The target is a DUF1795 domain-containing protein from Brachybacterium: MTTATRTVTVQDPESTVPPMALDLPAGWVEVADAGPVLGAFSDARSLDPGIASNATLTAVPLAAGTDLEAWQSVVREEQLSTLPDLQVIEDRRLDTDDGTAQWHDSSVMTDPNGATLLVRRWSRVVPGIGLTLTLTTLPTVDARHGELFDGLAASWRLGASPRNGDSDARS

The starting binder is a nanobody (VHH) of 117 residues: EVQLVESGGGLVQPGGSLRLSCVGSGRTFPLYTVGWYRQAPGQEPEFLARINSFGRTTYADSVKGRFTISRDLAKSTVYLQMDYLKPEDTAVYYCNAELGFLNIDAWGQGTQVTVSS

This is the structural model for those sequences.
């Protein structure tokens, strides 16, 4: 019964991270205190036992010349060394029509309270920066609403670097 | 996995200063956002300051102007400079490192700061 999405924009004005946008599903809200992430969003209508579904946008600096596959290799090593009960479901490159490469992975893990969580991530590289959209949910919620999460990820888009909105006047 | 070791705590008089250090291990430590928290007995943990992998800092209102967080990537160390210390700053101070895109964090064992005359 989702009637409309709502576009949100995320930007860190004190860095070279490009602005990003997402189209949030109906009932999702921005989390006011995002902590260390660039943006945090959650399903405010969830009354399910366990966690509300949520998503975060993050950015990290990458060494010069680091491509998507090299970065994801480091990510996988960090995951496996840190999350011993992680069960990987999917871990693959996505080809996009515009030539922009993405990586998608999906995993199941146990939170500290013993609940089973499903985590999906979509990752991109821009020069010097690794960008990740991370969705955290329950396996049963993903089974019912996976298309909604795919739509959220498909809506994830990058803007141009901030230039006071006068891009056509510059070379 | 990242491991964190805090140091620099101790006993100090009101109005004094301390510099806490958090040394992080591992090749991925530069990617982590590092923060300082404190907890006094019987109280909830309190966020103090954080510095992300790009060097951006954030401070709690309660310490803004008195505490300064900084990062030395070459030494794999994050510092908390604490000035004009007050008795209410007495607590165990913890370093935390977060890697948000993996929902991973690590905590140090803490270092005691005691401010008393």
């Amino acid at each position: 019964m989702t009637t409309a999405t709502r576009t949100v924009t995320v930007q860190d004005p004190e860095s070279t991270v490009p602005p990003m946008a997402l189209d949030l599903p109906a009932g999702w809200v921005e989390v006011a205190d995002a902590g260390p992430v660039l943006g945090a969003f959650s399903d405010a209508r969830s009354l399910d036992p366990g966690i509300a579904s949520n998503a975060t946008l993050t950015a990290v600096p990458l060494a010069a010349g680091t491509d998507l596959e090299a970065w994801q290799s480091v990510v996988r090593e960090e995951q496996l060394s840190t999350l011993p009960d992680l069960q990987v479901i999917e871990d693959r490159r996505l080809d996009t029509d515009d030539g922009t490469a993405q990586w998608h992975d999906s995993s199941v893990m146990t939170d500290p309270n013993g609940a089973t969580l499903l985590v999906r991530r979509w990752s991109r590289v821009v020069p010097g920066i690794g960008l990740t959209l991370t969705l955290t949910t329950l396996p049963t919620v993903d089974a019912r609403h996976g298309e909604l999460f795919d739509g959220l990820a498909a809506s994830w888009r990058l803007g141009a670097s901030p230039r006071n909105g006068d891009s056509d006047a510059r070379s | 996995e990242v491991q964190l070791v805090e140091s620099g705590g101790g006993l100090v008089q009101p109005g004094g200063s301390l510099r806490l250090s958090c040394v992080g291990s591992g090749r991925t430590f530069p990617l982590y956002t590092v923060g300082w928290y404190r907890q006094a007995p019987g109280q909830e943990p309190e966020f103090l300051a954080r510095i992300n992998s790009f060097g951006r800092t954030t401070y709690a209102d309660s310490v803004k102007g008195r505490f300064t967080i900084s990062r030395d990537l070459a030494k794999s160390t994050v510092y908390l400079q604490m000035d004009y210390l007050k008795p209410e700053d007495t607590a165990v101070y913890y370093c935390n490192a977060e890697l948000g895109f993996l929902n991973i964090d690590a905590w140090g064992q803490g270092t005691q700061v005691t401010v008393s005359s």

The site combines a helix (target V75, E78, Q79 and T82), neighbouring strands (including T58 to P61, R121 and T132) and loops carrying D12, V17 and P36. The binder's CDR1 and CDR3 meet both the helix and the strands, while CDR2 lies around target P61 and the loops. Residues are numbered sequentially along each chain, not by an antibody scheme. All structures and binding effects here come from computation, not from experiment.

## Mutant 1: F54->L

Assuming the binder acquires F54->L, the complex is predicted to be less stable than with the starting design. In CDR2, F54 rests against target V17, A59, V60, P61 and I129, and leucine keeps only A59. Binder N52 gains a hydrogen bond to the backbone of target P36, but binder F101 loses its contacts with T58 and T134. Leucine seems too small to cover this nonpolar patch.

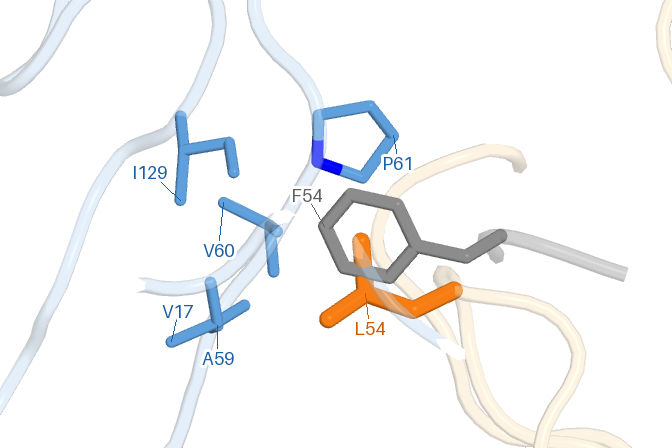
Binder F54->L beside target V17, A59, V60, P61 and I129, with the old side chain gray, the new one orange and the target's residues blue. The close-ups each come from a single predicted structure, whose polar contacts are dashed; the discussion ignores those that don't recur across predictions.

## Mutant 2: L102->N

For L102->N, the prediction is a far looser binder than the best design so far. L102, in CDR3, lies against target V75, E78, Q79 and R121, and the mutant yields no reliable binding mode. Although most of these neighbours are polar, their side chains have hydrocarbon stems, which probably suit leucine better than an amide.

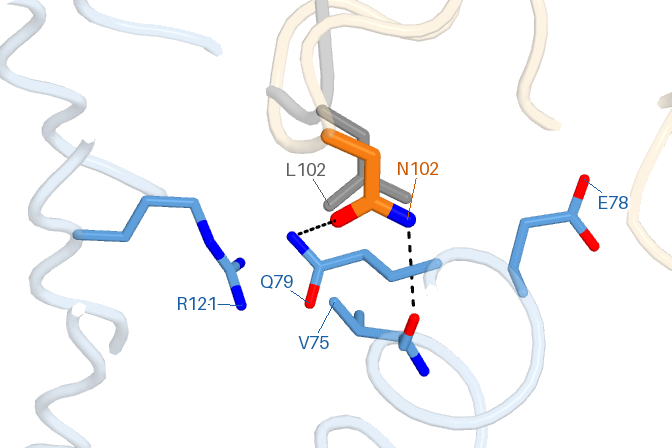
Binder L102->N with target V75, E78, Q79 and R121.

## Mutant 3: T33->V

With T33->V in place, the binder is expected to roughly match the best design so far. The substitution trades a hydroxyl for a methyl in CDR1, and both residues touch target P36, so the hydroxyl appears dispensable. Binder F101 loses its backbone hydrogen bond to target T134 at no evident cost. T33 stays.

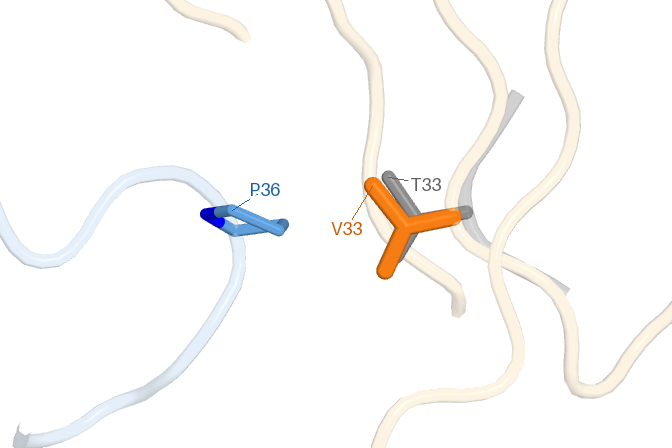
Binder T33->V beside target P36.

## Mutant 4: E98->S

Think of E98->S as a neutral substitution for predicted binding. E98 in CDR3 leans on target P36, which the shorter serine only grazes, and binder F101 loses touch with target T58. Neither contact seems to contribute much. E98 stays.

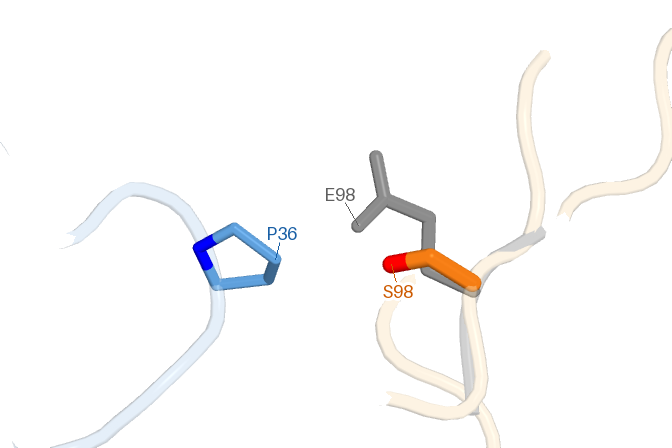
Binder E98->S beside target P36.

## Mutant 5: F54->I

Binding after F54->I is predicted to be far worse than that of the best design so far. No dependable arrangement of the complex emerges to replace the ring's contacts around target V60 and P61. Isoleucine is hydrophobic but branches close to the backbone, and it probably imitates a flat ring even less well than leucine does.

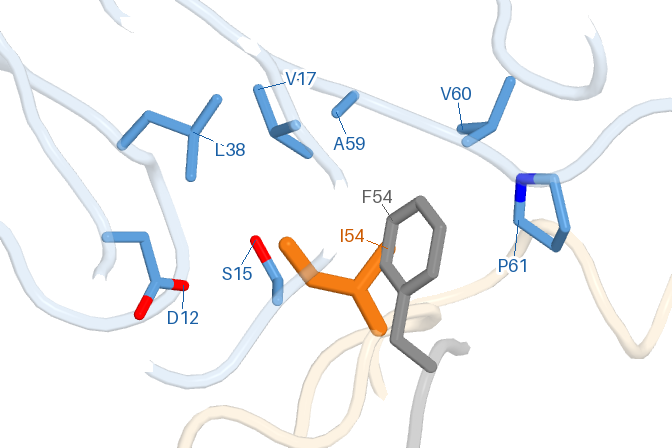
Binder F54->I with target D12, S15, V17, L38, A59, V60 and P61.

## Mutant 6: Y32->V

The Y32->V mutant behaves in the model much like the best design so far. Y32 in CDR1 hydrogen-bonds to target E78, whereas valine makes no lasting contact, and binder F101 also loses T58 and T134. The tyrosine's bond may be worth little because water can replace it, or because binder T28 also bonds to E78. Y32 stays.

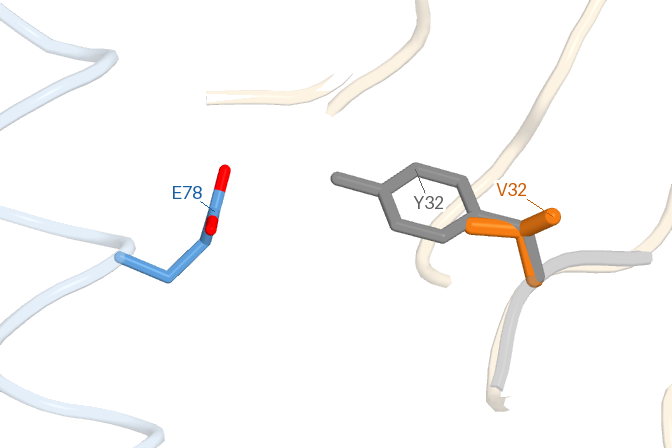
Binder Y32->V near target E78.

## Mutant 7: F54->Y

If the binder acquires F54->Y, the complex is expected to be far less stable. Tyrosine keeps the ring that meets target V17, P61 and I129, yet the model cannot place this mutant with confidence. The added hydroxyl may lack room or a bonding partner. Together with leucine and isoleucine, this suggests a need for both phenylalanine's shape and its nonpolar tip.

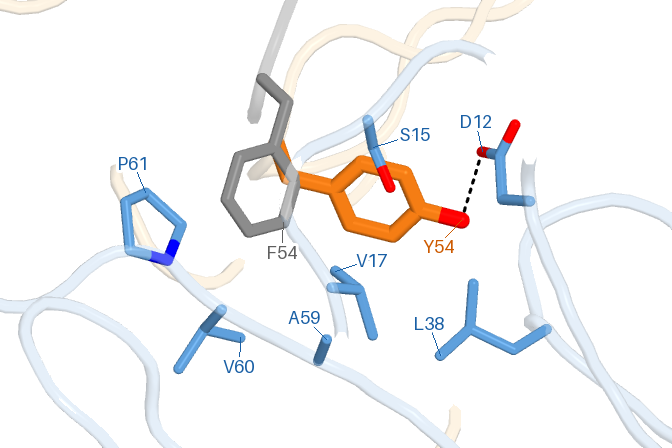
Binder F54->Y with target D12, S15, V17, L38, A59, V60 and P61.

## Mutant 8: L99->E

L99->E gives a binder predicted to be far looser than the best design so far. L99 in CDR3 touches target E78, and with glutamate there the complex has no trustworthy structure. Repulsion between neighbouring carboxylates is a plausible cause, though an effect on the loop's shape is also possible.

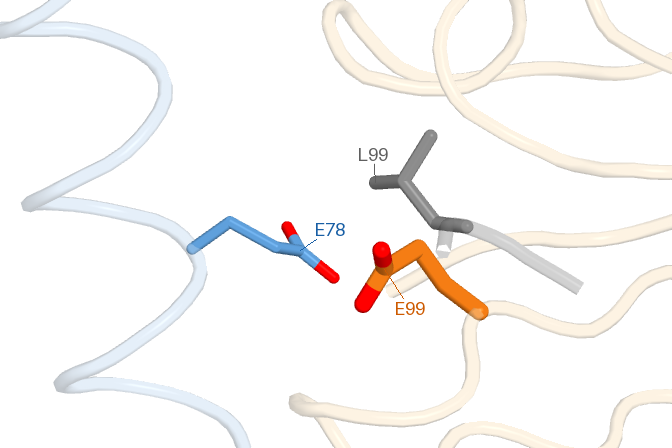
Binder L99->E near target E78.

## Mutant 9: S53->P

With S53->P, the binder is predicted to outperform the best design so far. Serine and proline both sit against target P61, so no new partner explains the gain. Proline may offer a better nonpolar surface, or stiffen CDR2 right beside the sensitive F54. P53 is carried forward.

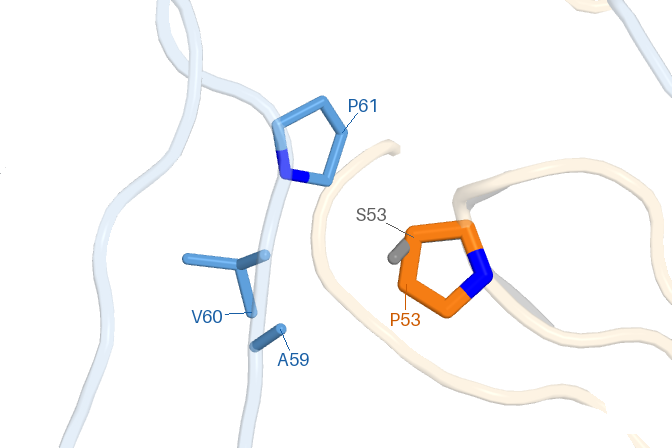
Binder S53->P with target A59, V60 and P61.

## Mutant 10: L102->V

L102->V amounts to a downgrade in computed binding. Valine keeps target Q79 and R121 but no longer reaches V75 or E78, and binder L99 also loses E78. Valine is nonpolar but short, while asparagine was close in size but polar, so the position appears to need leucine's reach as well as its hydrophobicity.

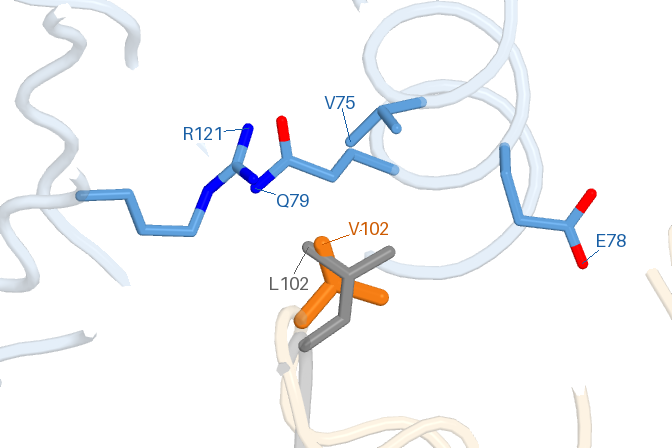
Binder L102->V with target V75, E78, Q79 and R121.

## Mutant 11: L31->W

After L31->W, modelled binding is better than that of the best design so far. In CDR1, leucine touches only target V60. Tryptophan keeps V60, extends to L62, W71, V74 and V75, and hydrogen-bonds to the backbone of P61. The indole seems to fill a nonpolar space between strand and helix while finding a partner for its NH.

Binder L99 loses its contact with target E78 here, which suggests that losing this contact was not the main problem with L99->E. W31 is carried forward alongside P53.

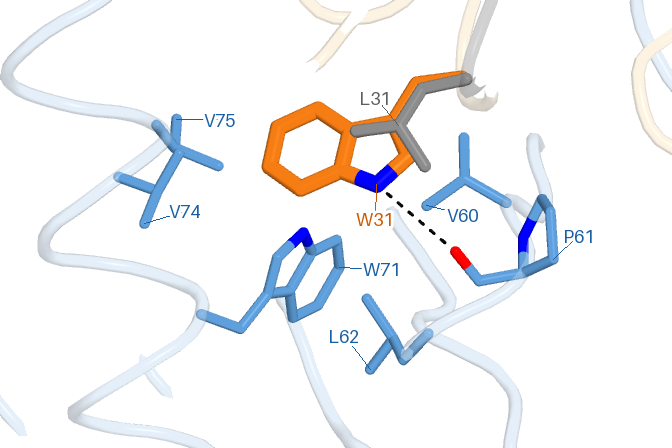
Binder L31->W with target V60, P61, L62, W71, V74 and V75.

## Mutant 12: F101->R

The F101->R mutant is predicted to be a weaker binder than the best design so far. F101 in CDR3 now nestles among target T58, V60, V75, R121 and T132. Arginine leaves them to hydrogen-bond with target N54 and touch T56, while binder L102 loses V75 and E78. A positive charge probably fits poorly in a largely nonpolar spot beside target R121.

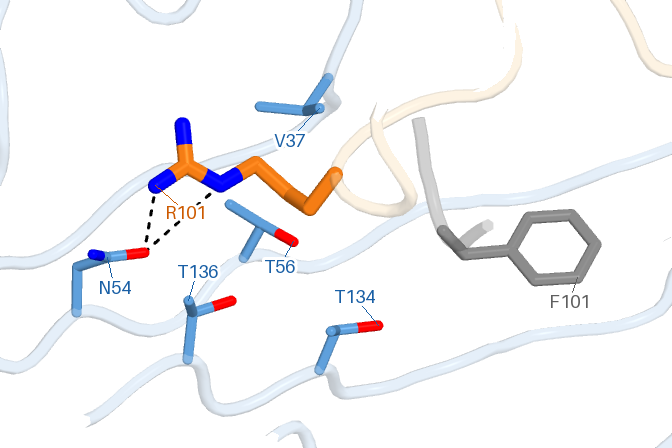
Binder F101->R with target V37, N54, T56, T134 and T136, the old binder laid onto the new pose.

## Mutant 13: I104->T

Assuming I104->T, the complex is expected to be about as stable as before. I104 in CDR3 meets target T82 and L83, while threonine only brushes T82. Binder F101 gains a backbone hydrogen bond to target R121 but loses T58, and binder L102 loses V75. These shifts may cancel, or position 104 may simply matter little. I104 stays.

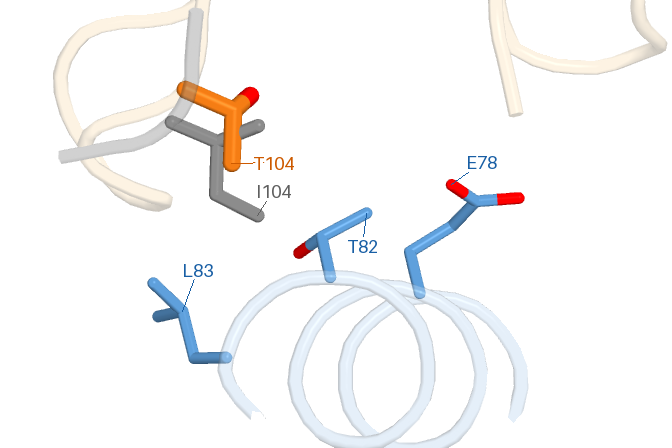
Binder I104->T with target E78, T82 and L83.

## Mutant 14: R56->H

For R56->H, predicted binding is on par with the best design so far. R56 in CDR2 forms a salt bridge with target D12, and histidine makes only glancing contact with D12 and E14. A salt bridge to a loop can be worth little when both charges are otherwise well hydrated, which may be the case here. R56 stays.

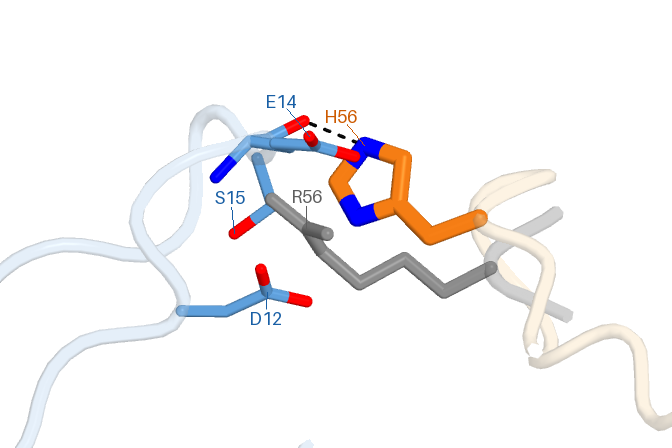
Binder R56->H with target D12, E14 and S15.

## Mutant 15: I104->L

With I104->L in place, the binder matches the best design so far in the prediction. Leucine preserves the contacts with target T82 and L83. Like the threonine mutant, it points to a position that is relaxed about side-chain shape. I104 stays.

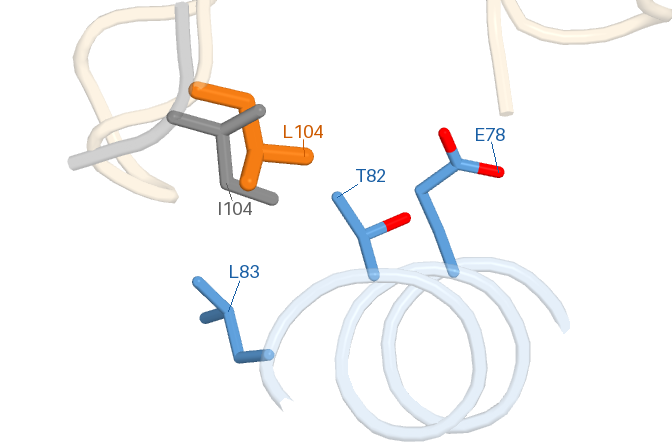
Binder I104->L with target E78, T82 and L83.

## Mutant 16: G100->P

Think of G100->P as a predicted upgrade to binding. Glycine has no persistent contact with the target, whereas proline settles against P36 and V37. Binder F101 gains a backbone hydrogen bond to target R121 but loses V60, and binder I104 loses L83. Proline probably adds nonpolar contact and also restrains CDR3, lowering the cost of ordering the loop. P100 joins W31 and P53.

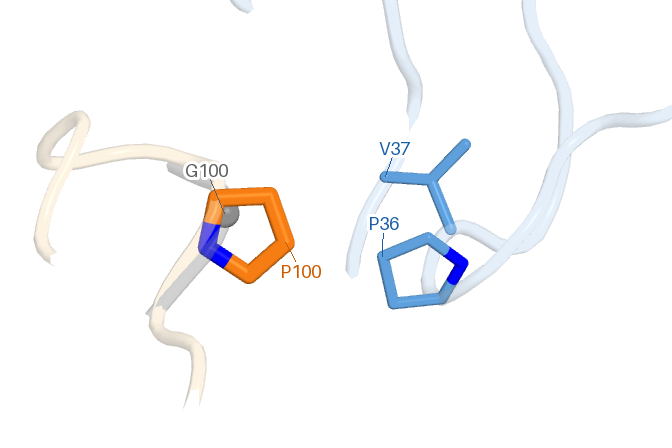
Binder G100->P beside target P36 and V37.

## Mutant 17: F101->Y

Binding after F101->Y is computed to be worse than that of the best design so far. Tyrosine keeps target R121 and T132, including the backbone hydrogen bond to R121, and exchanges V75 for T58 and V60. Binder L102 gains R121 and binder I104 regains L83, so the contacts do not readily explain the decline. One possibility is that the hydroxyl is buried without a partner.

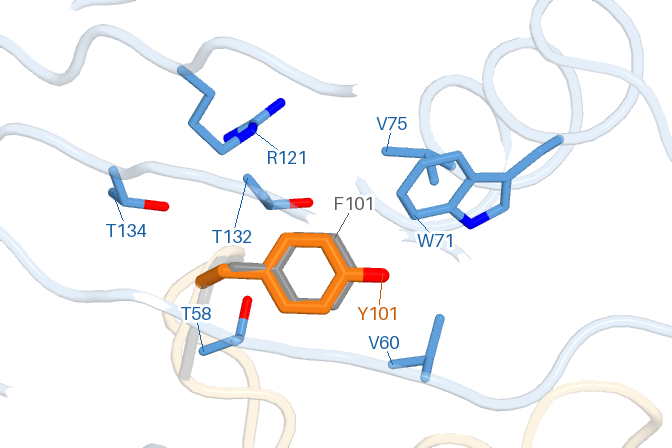
Binder F101->Y with target T58, V60, W71, V75, R121, T132 and T134.

## Mutant 18: F101->R

Made this time alongside P100, F101->R gives a binder predicted to be far weaker than the best design so far. Arginine gives up target V75, R121 and T132, instead hydrogen-bonding to N54 and T136 and touching T56 and T134. Binder P100 loses V37 and binder L102 loses E78, although L102 gains R121 and binder I104 gains Q79 and L83. Again, new polar contacts appear unable to replace the phenyl ring, and the stiffer loop may be less able to adapt.

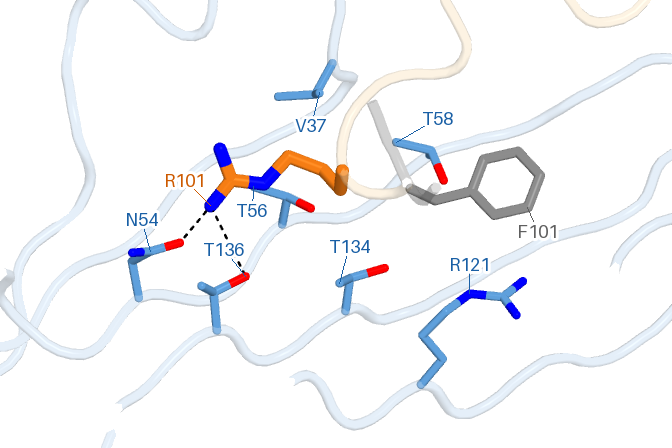
Binder F101->R with target V37, N54, T56, T58, R121, T134 and T136.

## The resulting design

The best design overall carries L31->W, S53->P and G100->P: EVQLVESGGGLVQPGGSLRLSCVGSGRTFPWYTVGWYRQAPGQEPEFLARINPFGRTTYADSVKGRFTISRDLAKSTVYLQMDYLKPEDTAVYYCNAELPFLNIDAWGQGTQVTVSS

It is predicted to bind far better than the starting design, and its interface is modelled with confidence. In that model, binder R27 also lies against target V74 and forms a salt bridge with E77.

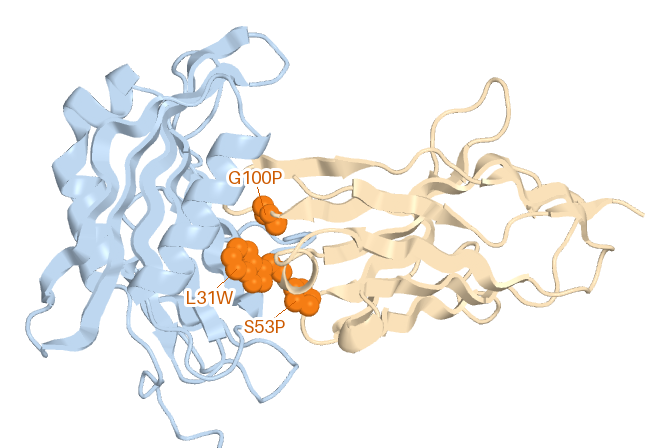
The whole final complex, with the target pale blue, the binder pale orange and the side chains that differ from the start as orange spheres.

## What this target wants from a binder

The predictions favor well-fitted nonpolar side chains at the heart of the interface. Binder position 54 wants phenylalanine against target V17, A59 to P61 and I129. Position 101 also wants phenylalanine, beside V75, R121 and T132, and position 102 wants leucine along the helix. At 31, tryptophan is favored, reaching between strand and helix and bonding to the backbone of target P61. Proline is favored at 53, against target P61, and at 100, against P36 and V37.

Binder positions 32, 33, 56, 98 and 104 tolerate the substitutions tried, even when a hydrogen bond or salt bridge is lost. The predictions argue against tyrosine at 54 or 101, leucine or isoleucine at 54, arginine at 101, a shorter or polar side chain at 102, and glutamate at 99 beside target E78.